Design review of a minibinder against a DUF6950 domain-containing protein

The target is a DUF6950 domain-containing protein, and the sequence used here may be a single domain of it. The site comprises a loop near its N-terminus, the helix that follows, and a neighbouring patch from further along the chain.

Target sequence: MTRFSFWRPALAAYFDSVKDREFAWGTHDCALFSAGGVEAMTGIDFAAGYRGRYSSLAGGLRLLRAEGFATHADLAAKHFAEIHPSQAQVGDIAAIRADDAGLYALGLVQGARILFLSVEGGIGSSDLLSAERAFRI

Starting binder, 64 residues: QPLTEAERRALEQGRNELYAELRRRGFPVRDGELSAETRARVRADPELAPQLRALEHVARRRRQ

Here is the predicted structure of the unmutated complex.
Amino acid sequence: MTRFSFWRPALAAYFDSVKDREFAWGTHDCALFSAGGVEAMTGIDFAAGYRGRYSSLAGGLRLLRAEGFATHADLAAKHFAEIHPSQAQVGDIAAIRADDAGLYALGLVQGARILFLSVEGGIGSSDLLSAERAFRI
Amino acid sequence: QPLTEAERRALEQGRNELYAELRRRGFPVRDGELSAETRARVRADPELAPQLRALEHVARRRRQ
Repeated sequence: MTRFSFWRPALAAYFDSVKDREFAWGTHDCALFSAGGVEAMTGIDFAAGYRGRYSSLAGGLRLLRAEGFATHADLAAKHFAEIHPSQAQVGDIAAIRADDAGLYALGLVQGARILFLSVEGGIGSSDLLSAERAFRI
Repeated sequence: QPLTEAERRALEQGRNELYAELRRRGFPVRDGELSAETRARVRADPELAPQLRALEHVARRRRQ
């Protein structure tokens, strides 16, 4: 079984613990925010090999690509089954296009919204229907 | 922030599941509590530690 039986309060506690944390590449960014939520629900940290090992977007992408992944969504696909975004449920991962080059921002599904960490700080949201990919957690 | 009744029940279930696994592995568990020594041993176990950490994190939320 992937999620803890208490995944709902675990995810809520996770959001409370990070809501005021400052954005920082390599410690608290959009990919690590999402991986932290998955870890809270499952105990599995799909980003464990990246934490603390980069300090810029470019640095993180170099580590990702050195392991053969083009985007953060491809990293998620290694660990979790890909599903259509319309099938995503609370706690699943969704990927939204971050630029025209196919880079994705990862977020955690919360009903009709996707929660993601903003570079400007804090937890932002986007419409689930704007997601291009999703992953069952 | 206070927990709902459903959330409290889920946490109790998660704790009971962890404690049942601990008993199966031979760790001392009594009456729903773990000694500091047992907690330290569980934290050092990569298979058990994630659930204990998650339960403790939720419990910390209730106290804050």

In the starting design, binder helices 1 and 3 gather around the target's Phe4, Ser5, Phe6 and Pro9. Helix 3 also runs along target Ala10, Ala13 and Asp16, and reaches Glu39 and Gly43. All structures are computed, and each mutation's effect is inferred from a prediction of the interface rather than measured. Each variant is compared with its parent, the best design so far.

Tyrosine in place of Arg61, in binder helix 3, is predicted to strengthen binding greatly. The arginine rests on target Ala13 and forms a salt bridge with Asp16. The tyrosine gives up that charge pair but lies across Ala13, Asp16 and Ser17, while binder Arg62 gains contact with target Ala12 and Ala13, and binder Val58 with target Phe6. A flat ring probably suits the shallow surface left by the target's small side chains. This variant becomes the parent.

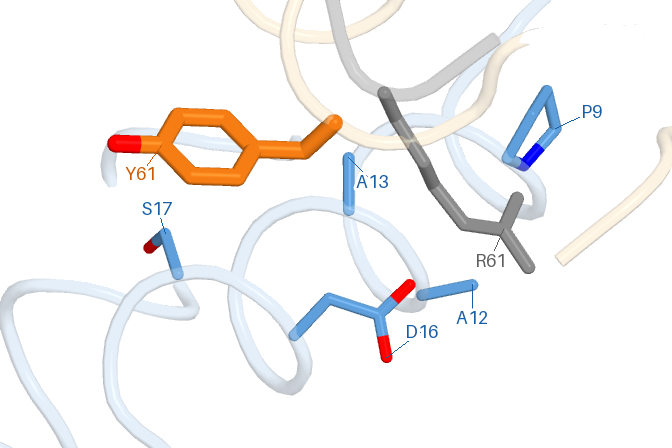
Tyrosine (orange) in place of binder Arg61 (gray), with target Pro9, Ala12, Ala13, Asp16 and Ser17 in blue. In every panel, a dashed line is a polar contact in that particular model; the text counts only contacts that most of the models share.

With alanine in place of Leu22, in binder helix 1, predicted affinity increases. Neither residue makes steady contact with the target, and binder Val58 loses its contact with target Phe6, so the contacts do not explain the gain. Ala22 is carried forward alongside Tyr61.

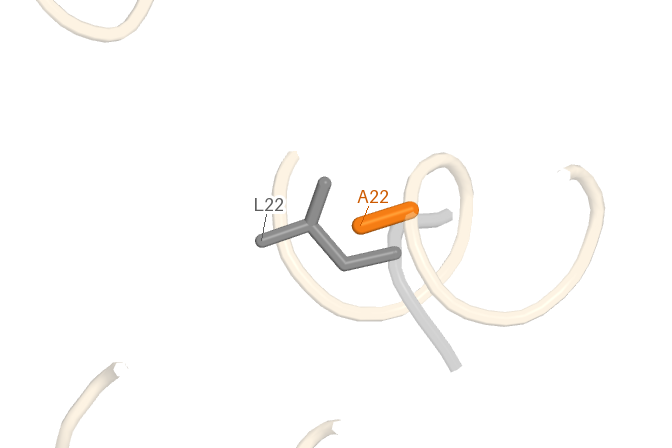
Alanine in place of Leu22, with no target residue close enough to draw.

Tryptophan in place of Gln51, in helix 3, sharply reduces predicted binding. Both side chains lie against target Phe4 and Phe6. Those rings might seem natural partners for an indole, but it may be too bulky for the space beside them. Gln51 stays.

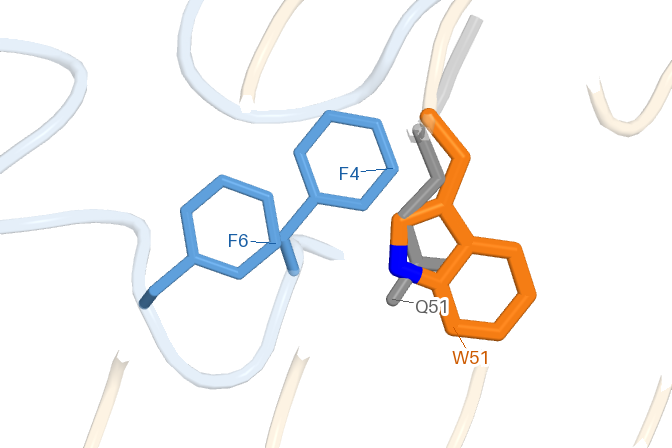
Tryptophan in place of Gln51, beside target Phe4 and Phe6.

Serine in place of Gln1 leaves predicted binding essentially unchanged. Neither residue holds a contact with the target from this loop at the binder's N-terminus, and the mutation is dropped.

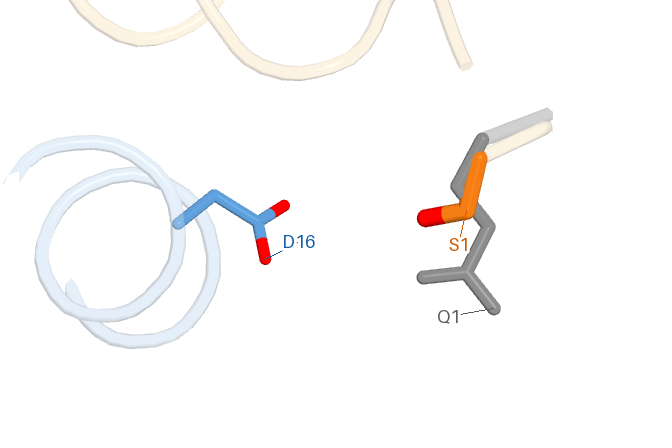
Serine in place of Gln1, with target Asp16.

Tyrosine in place of Val58, in helix 3, is predicted to weaken binding severely. The valine fits against target Pro9 and Ala10, whereas the variant cannot be placed reliably on the target. A large ring plausibly holds the helices apart, and the parent keeps valine.

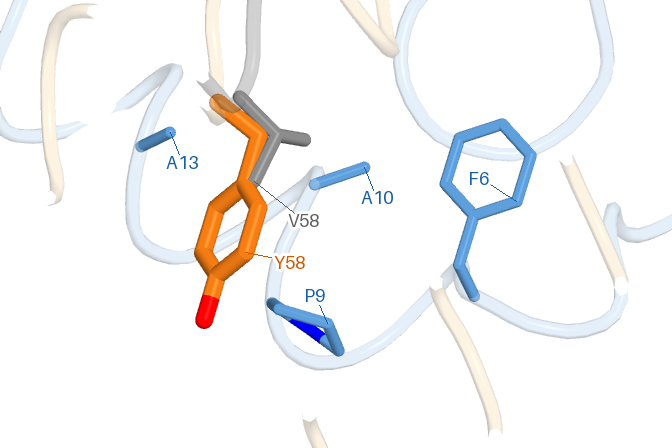
Tyrosine in place of Val58, with target Phe6, Pro9, Ala10 and Ala13.

With isoleucine in place of Glu7, in helix 1, predicted affinity decreases steeply. The glutamate leans on target Pro9, but the variant has no dependable binding mode. Although proline offers a nonpolar surface, a more hydrophobic partner does not help here, and Glu7 remains.

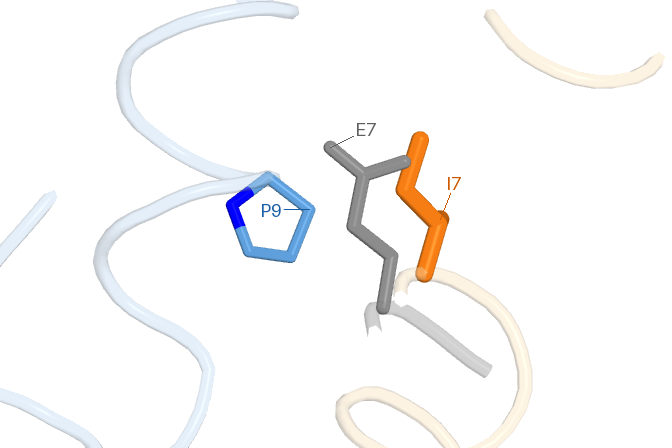
Isoleucine in place of Glu7, with target Pro9.

Phenylalanine in place of His57, in helix 3, makes little difference to predicted binding. The histidine contacts target Ala13, and the phenyl ring adds Tyr14 and Ser17. The wider footprint brings no clear benefit, so the parent stands.

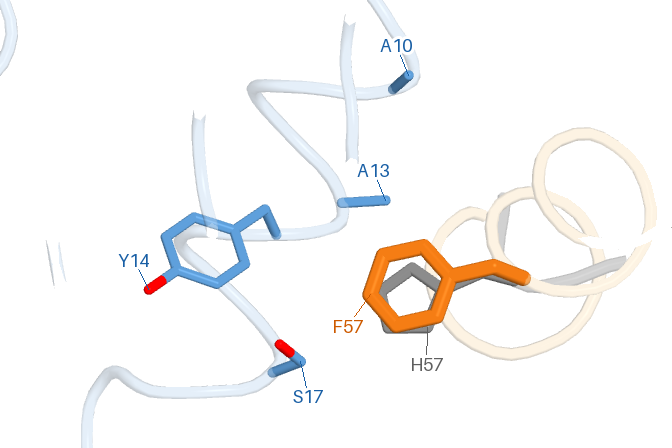
Phenylalanine in place of His57, with target Ala10, Ala13, Tyr14 and Ser17.

Tyrosine in place of Gly14, in helix 1, greatly reduces predicted binding and is discarded. The glycine makes a backbone hydrogen bond with target Ser5, while the variant's position on the target is uncertain. That close approach probably leaves no room for a large side chain.

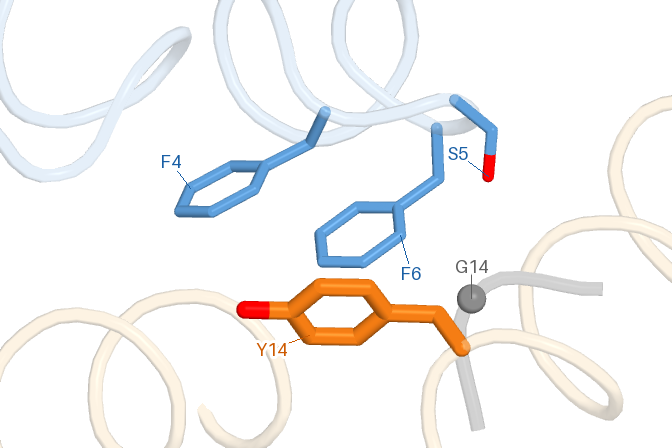
Tyrosine in place of Gly14, with target Phe4, Ser5 and Phe6.

With asparagine in place of His57, predicted affinity is about the same. The shorter side chain only grazes target Ala13, and contacts shift elsewhere. Target Ser5 trades a hydrogen bond with binder Glu17 for a backbone one with binder Ala10, and binder Arg53 forms a salt bridge to target Glu39. Binder Tyr61 exchanges target Ser17 for Ala12, and binder Arg62 leaves target Ala13. The mutation is not kept.

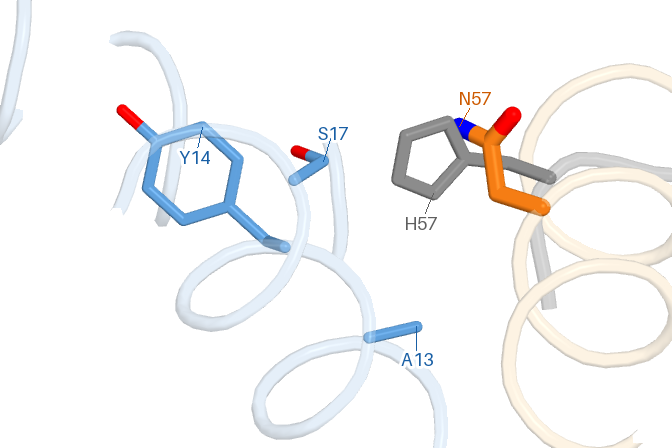
Asparagine in place of His57, with target Ala13, Tyr14 and Ser17.

Threonine in place of Leu11, in helix 1, is predicted to weaken binding. The leucine sits against target Phe6 and Pro9, which the smaller, more polar threonine scarcely reaches. Other contacts come and go, including a new one between binder Val58 and target Phe6, but lost hydrophobic packing at position 11 is the likely cause. Leucine is retained.

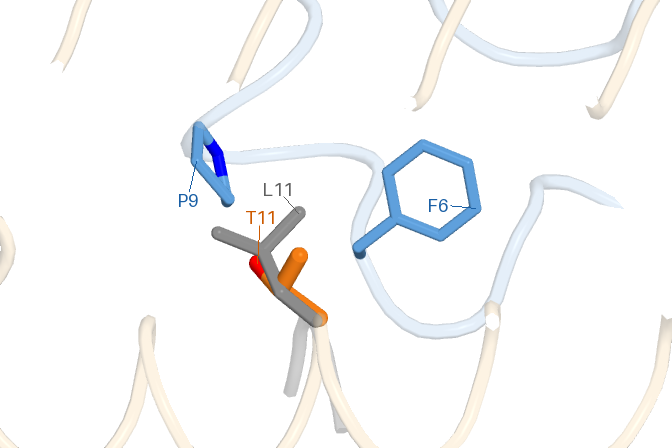
Threonine in place of Leu11, with target Phe6 and Pro9.

Phenylalanine in place of Ala10, in binder helix 1, brings a large decrease in predicted affinity. The alanine's methyl group meets target Phe6, and no trustworthy complex emerges with the ring. Crowding against the target loop is a reasonable inference, and the alanine stays.

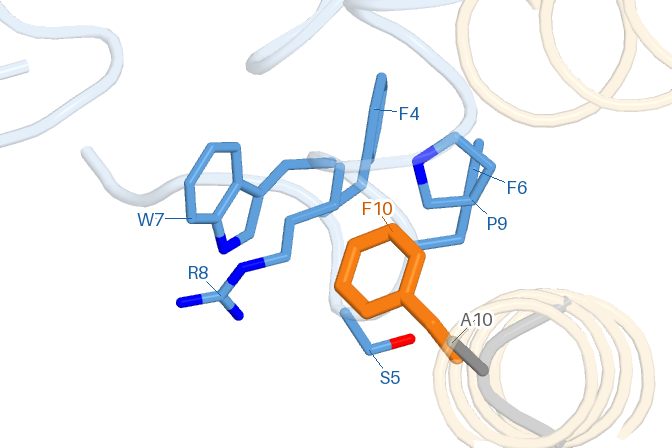
Phenylalanine in place of binder Ala10, overlaid on the parent's pose, with target residues Phe4 through Pro9.

With tyrosine in place of Glu7, predicted binding is much reduced. The tyrosine preserves the contact with target Pro9 and adds Arg8, so the contacts do not account for the loss. Isoleucine and tyrosine both remove a negative charge, which may matter near target Arg8, although the parent shows no salt bridge there. The parent keeps glutamate.

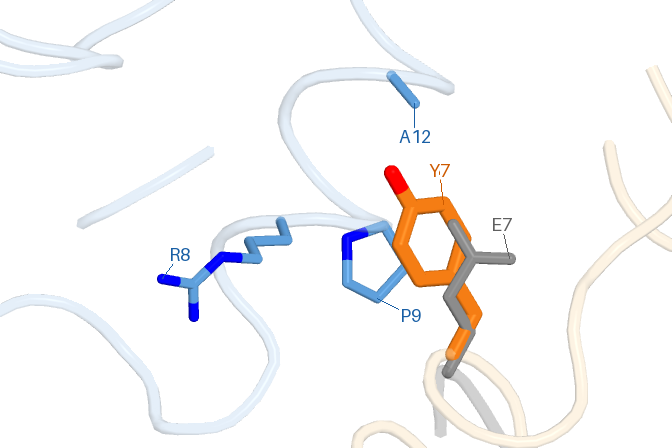
Tyrosine in place of Glu7, with target Arg8, Pro9 and Ala12.

Phenylalanine in place of Val58 is predicted to weaken binding greatly and is set aside. Valine's fit against target Pro9 and Ala10 gives way to an uncertain placement of the binder. Since tyrosine behaves alike, ring bulk is a likelier problem than the hydroxyl.

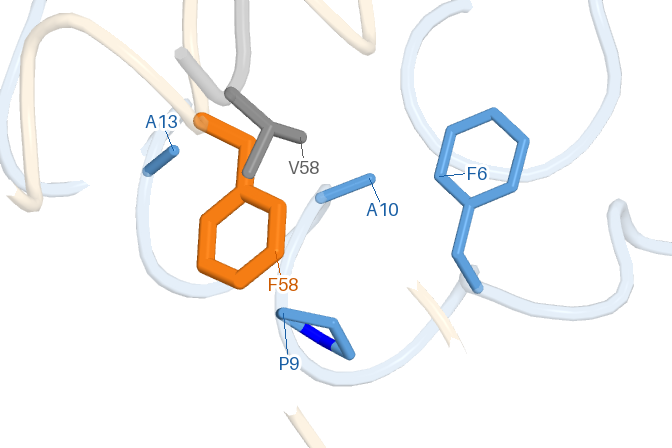
Phenylalanine in place of Val58, with target Phe6, Pro9, Ala10 and Ala13.

Glutamate in place of Gln13, in helix 1, leaves predicted affinity roughly level. The glutamine rests against target Ser5 and the glutamate only brushes it, suggesting that this contact contributes little. The parent is unchanged.

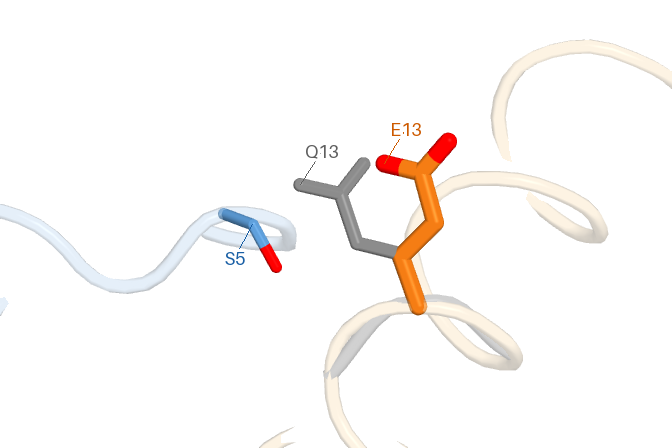
Glutamate in place of Gln13, with target Ser5.

With isoleucine in place of Leu11, predicted binding holds steady. Isoleucine keeps target Pro9 but loses Phe6, which binder Val58 picks up, and hydrogen bonds shift at target Ser5 and Ser17. Set beside threonine, this suggests that hydrophobic bulk against Pro9 matters more than branching. Leu11 remains in the parent.

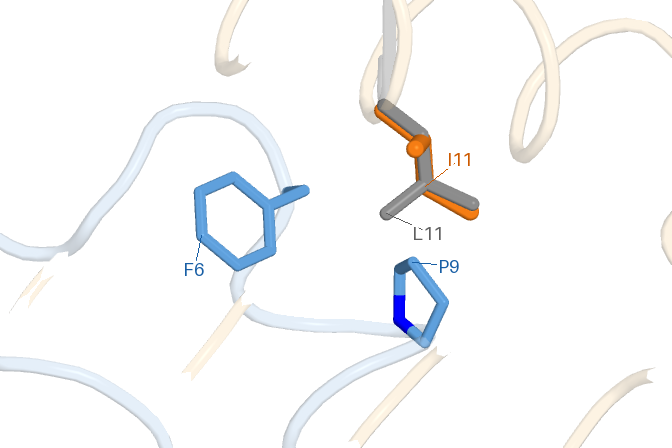
Isoleucine in place of Leu11, with target Phe6 and Pro9.

Arginine in place of His57 improves predicted binding. Where histidine sits on target Ala13, arginine makes glancing contact with Ala13, Tyr14, Ser17 and Ala40. The shifts elsewhere, including the salt bridge from binder Arg53 to target Glu39, match those seen with asparagine and so cannot alone explain the gain. Arginine's reach or its positive charge, both absent from phenylalanine and asparagine, may be responsible. The mutation is kept.

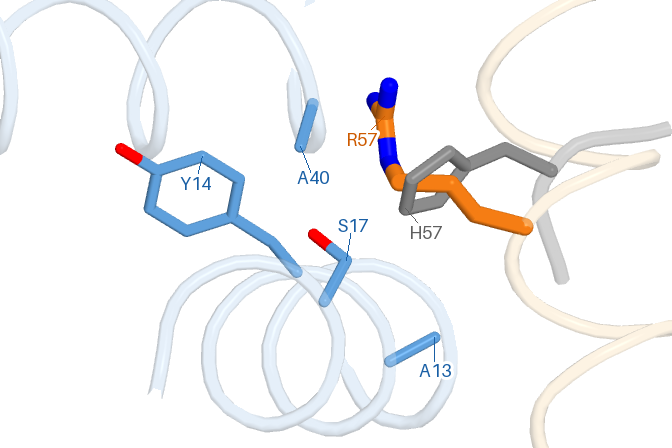
Arginine in place of His57, with target Ala13, Tyr14, Ser17 and Ala40.

The best design combines Ala22, Arg57 and Tyr61. Its interface is modelled with confidence, and its predicted binding is greatly improved over the start.

Final sequence: QPLTEAERRALEQGRNELYAEARRRGFPVRDGELSAETRARVRADPELAPQLRALERVARYRRQ

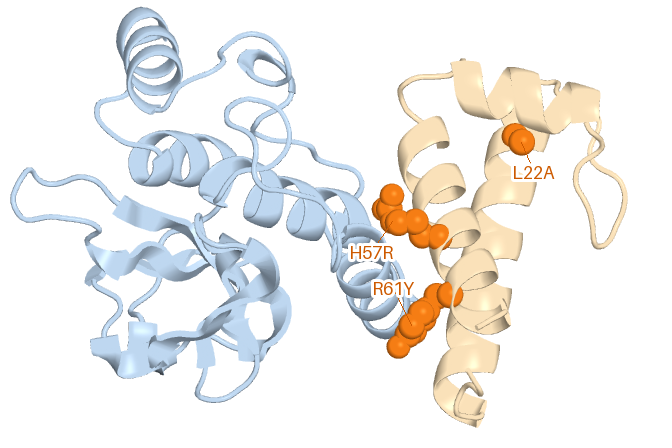
The final complex, with the target in pale blue, the binder in pale orange and the mutated side chains as orange spheres.

The predictions favor a binder that fits closely around target Phe4, Ser5, Phe6 and Pro9. On the binder, that means small residues at Ala10 and Gly14, where backbone hydrogen bonds form with target Ser5, along with leucine or isoleucine at 11 and a compact valine at 58. Glu7 and Gln51 are worth preserving. Binder Pro50, Arg53, Ala54 and Leu55 also line the interface but are untested.

Along the target helix around Ala13, the predictions favor tyrosine at binder position 61 and arginine at 57, and away from the interface they prefer alanine to leucine at 22. They argue against large aromatic residues at 10, 14, 51 and 58, a smaller polar residue at 11, and a hydrophobic or aromatic replacement for Glu7.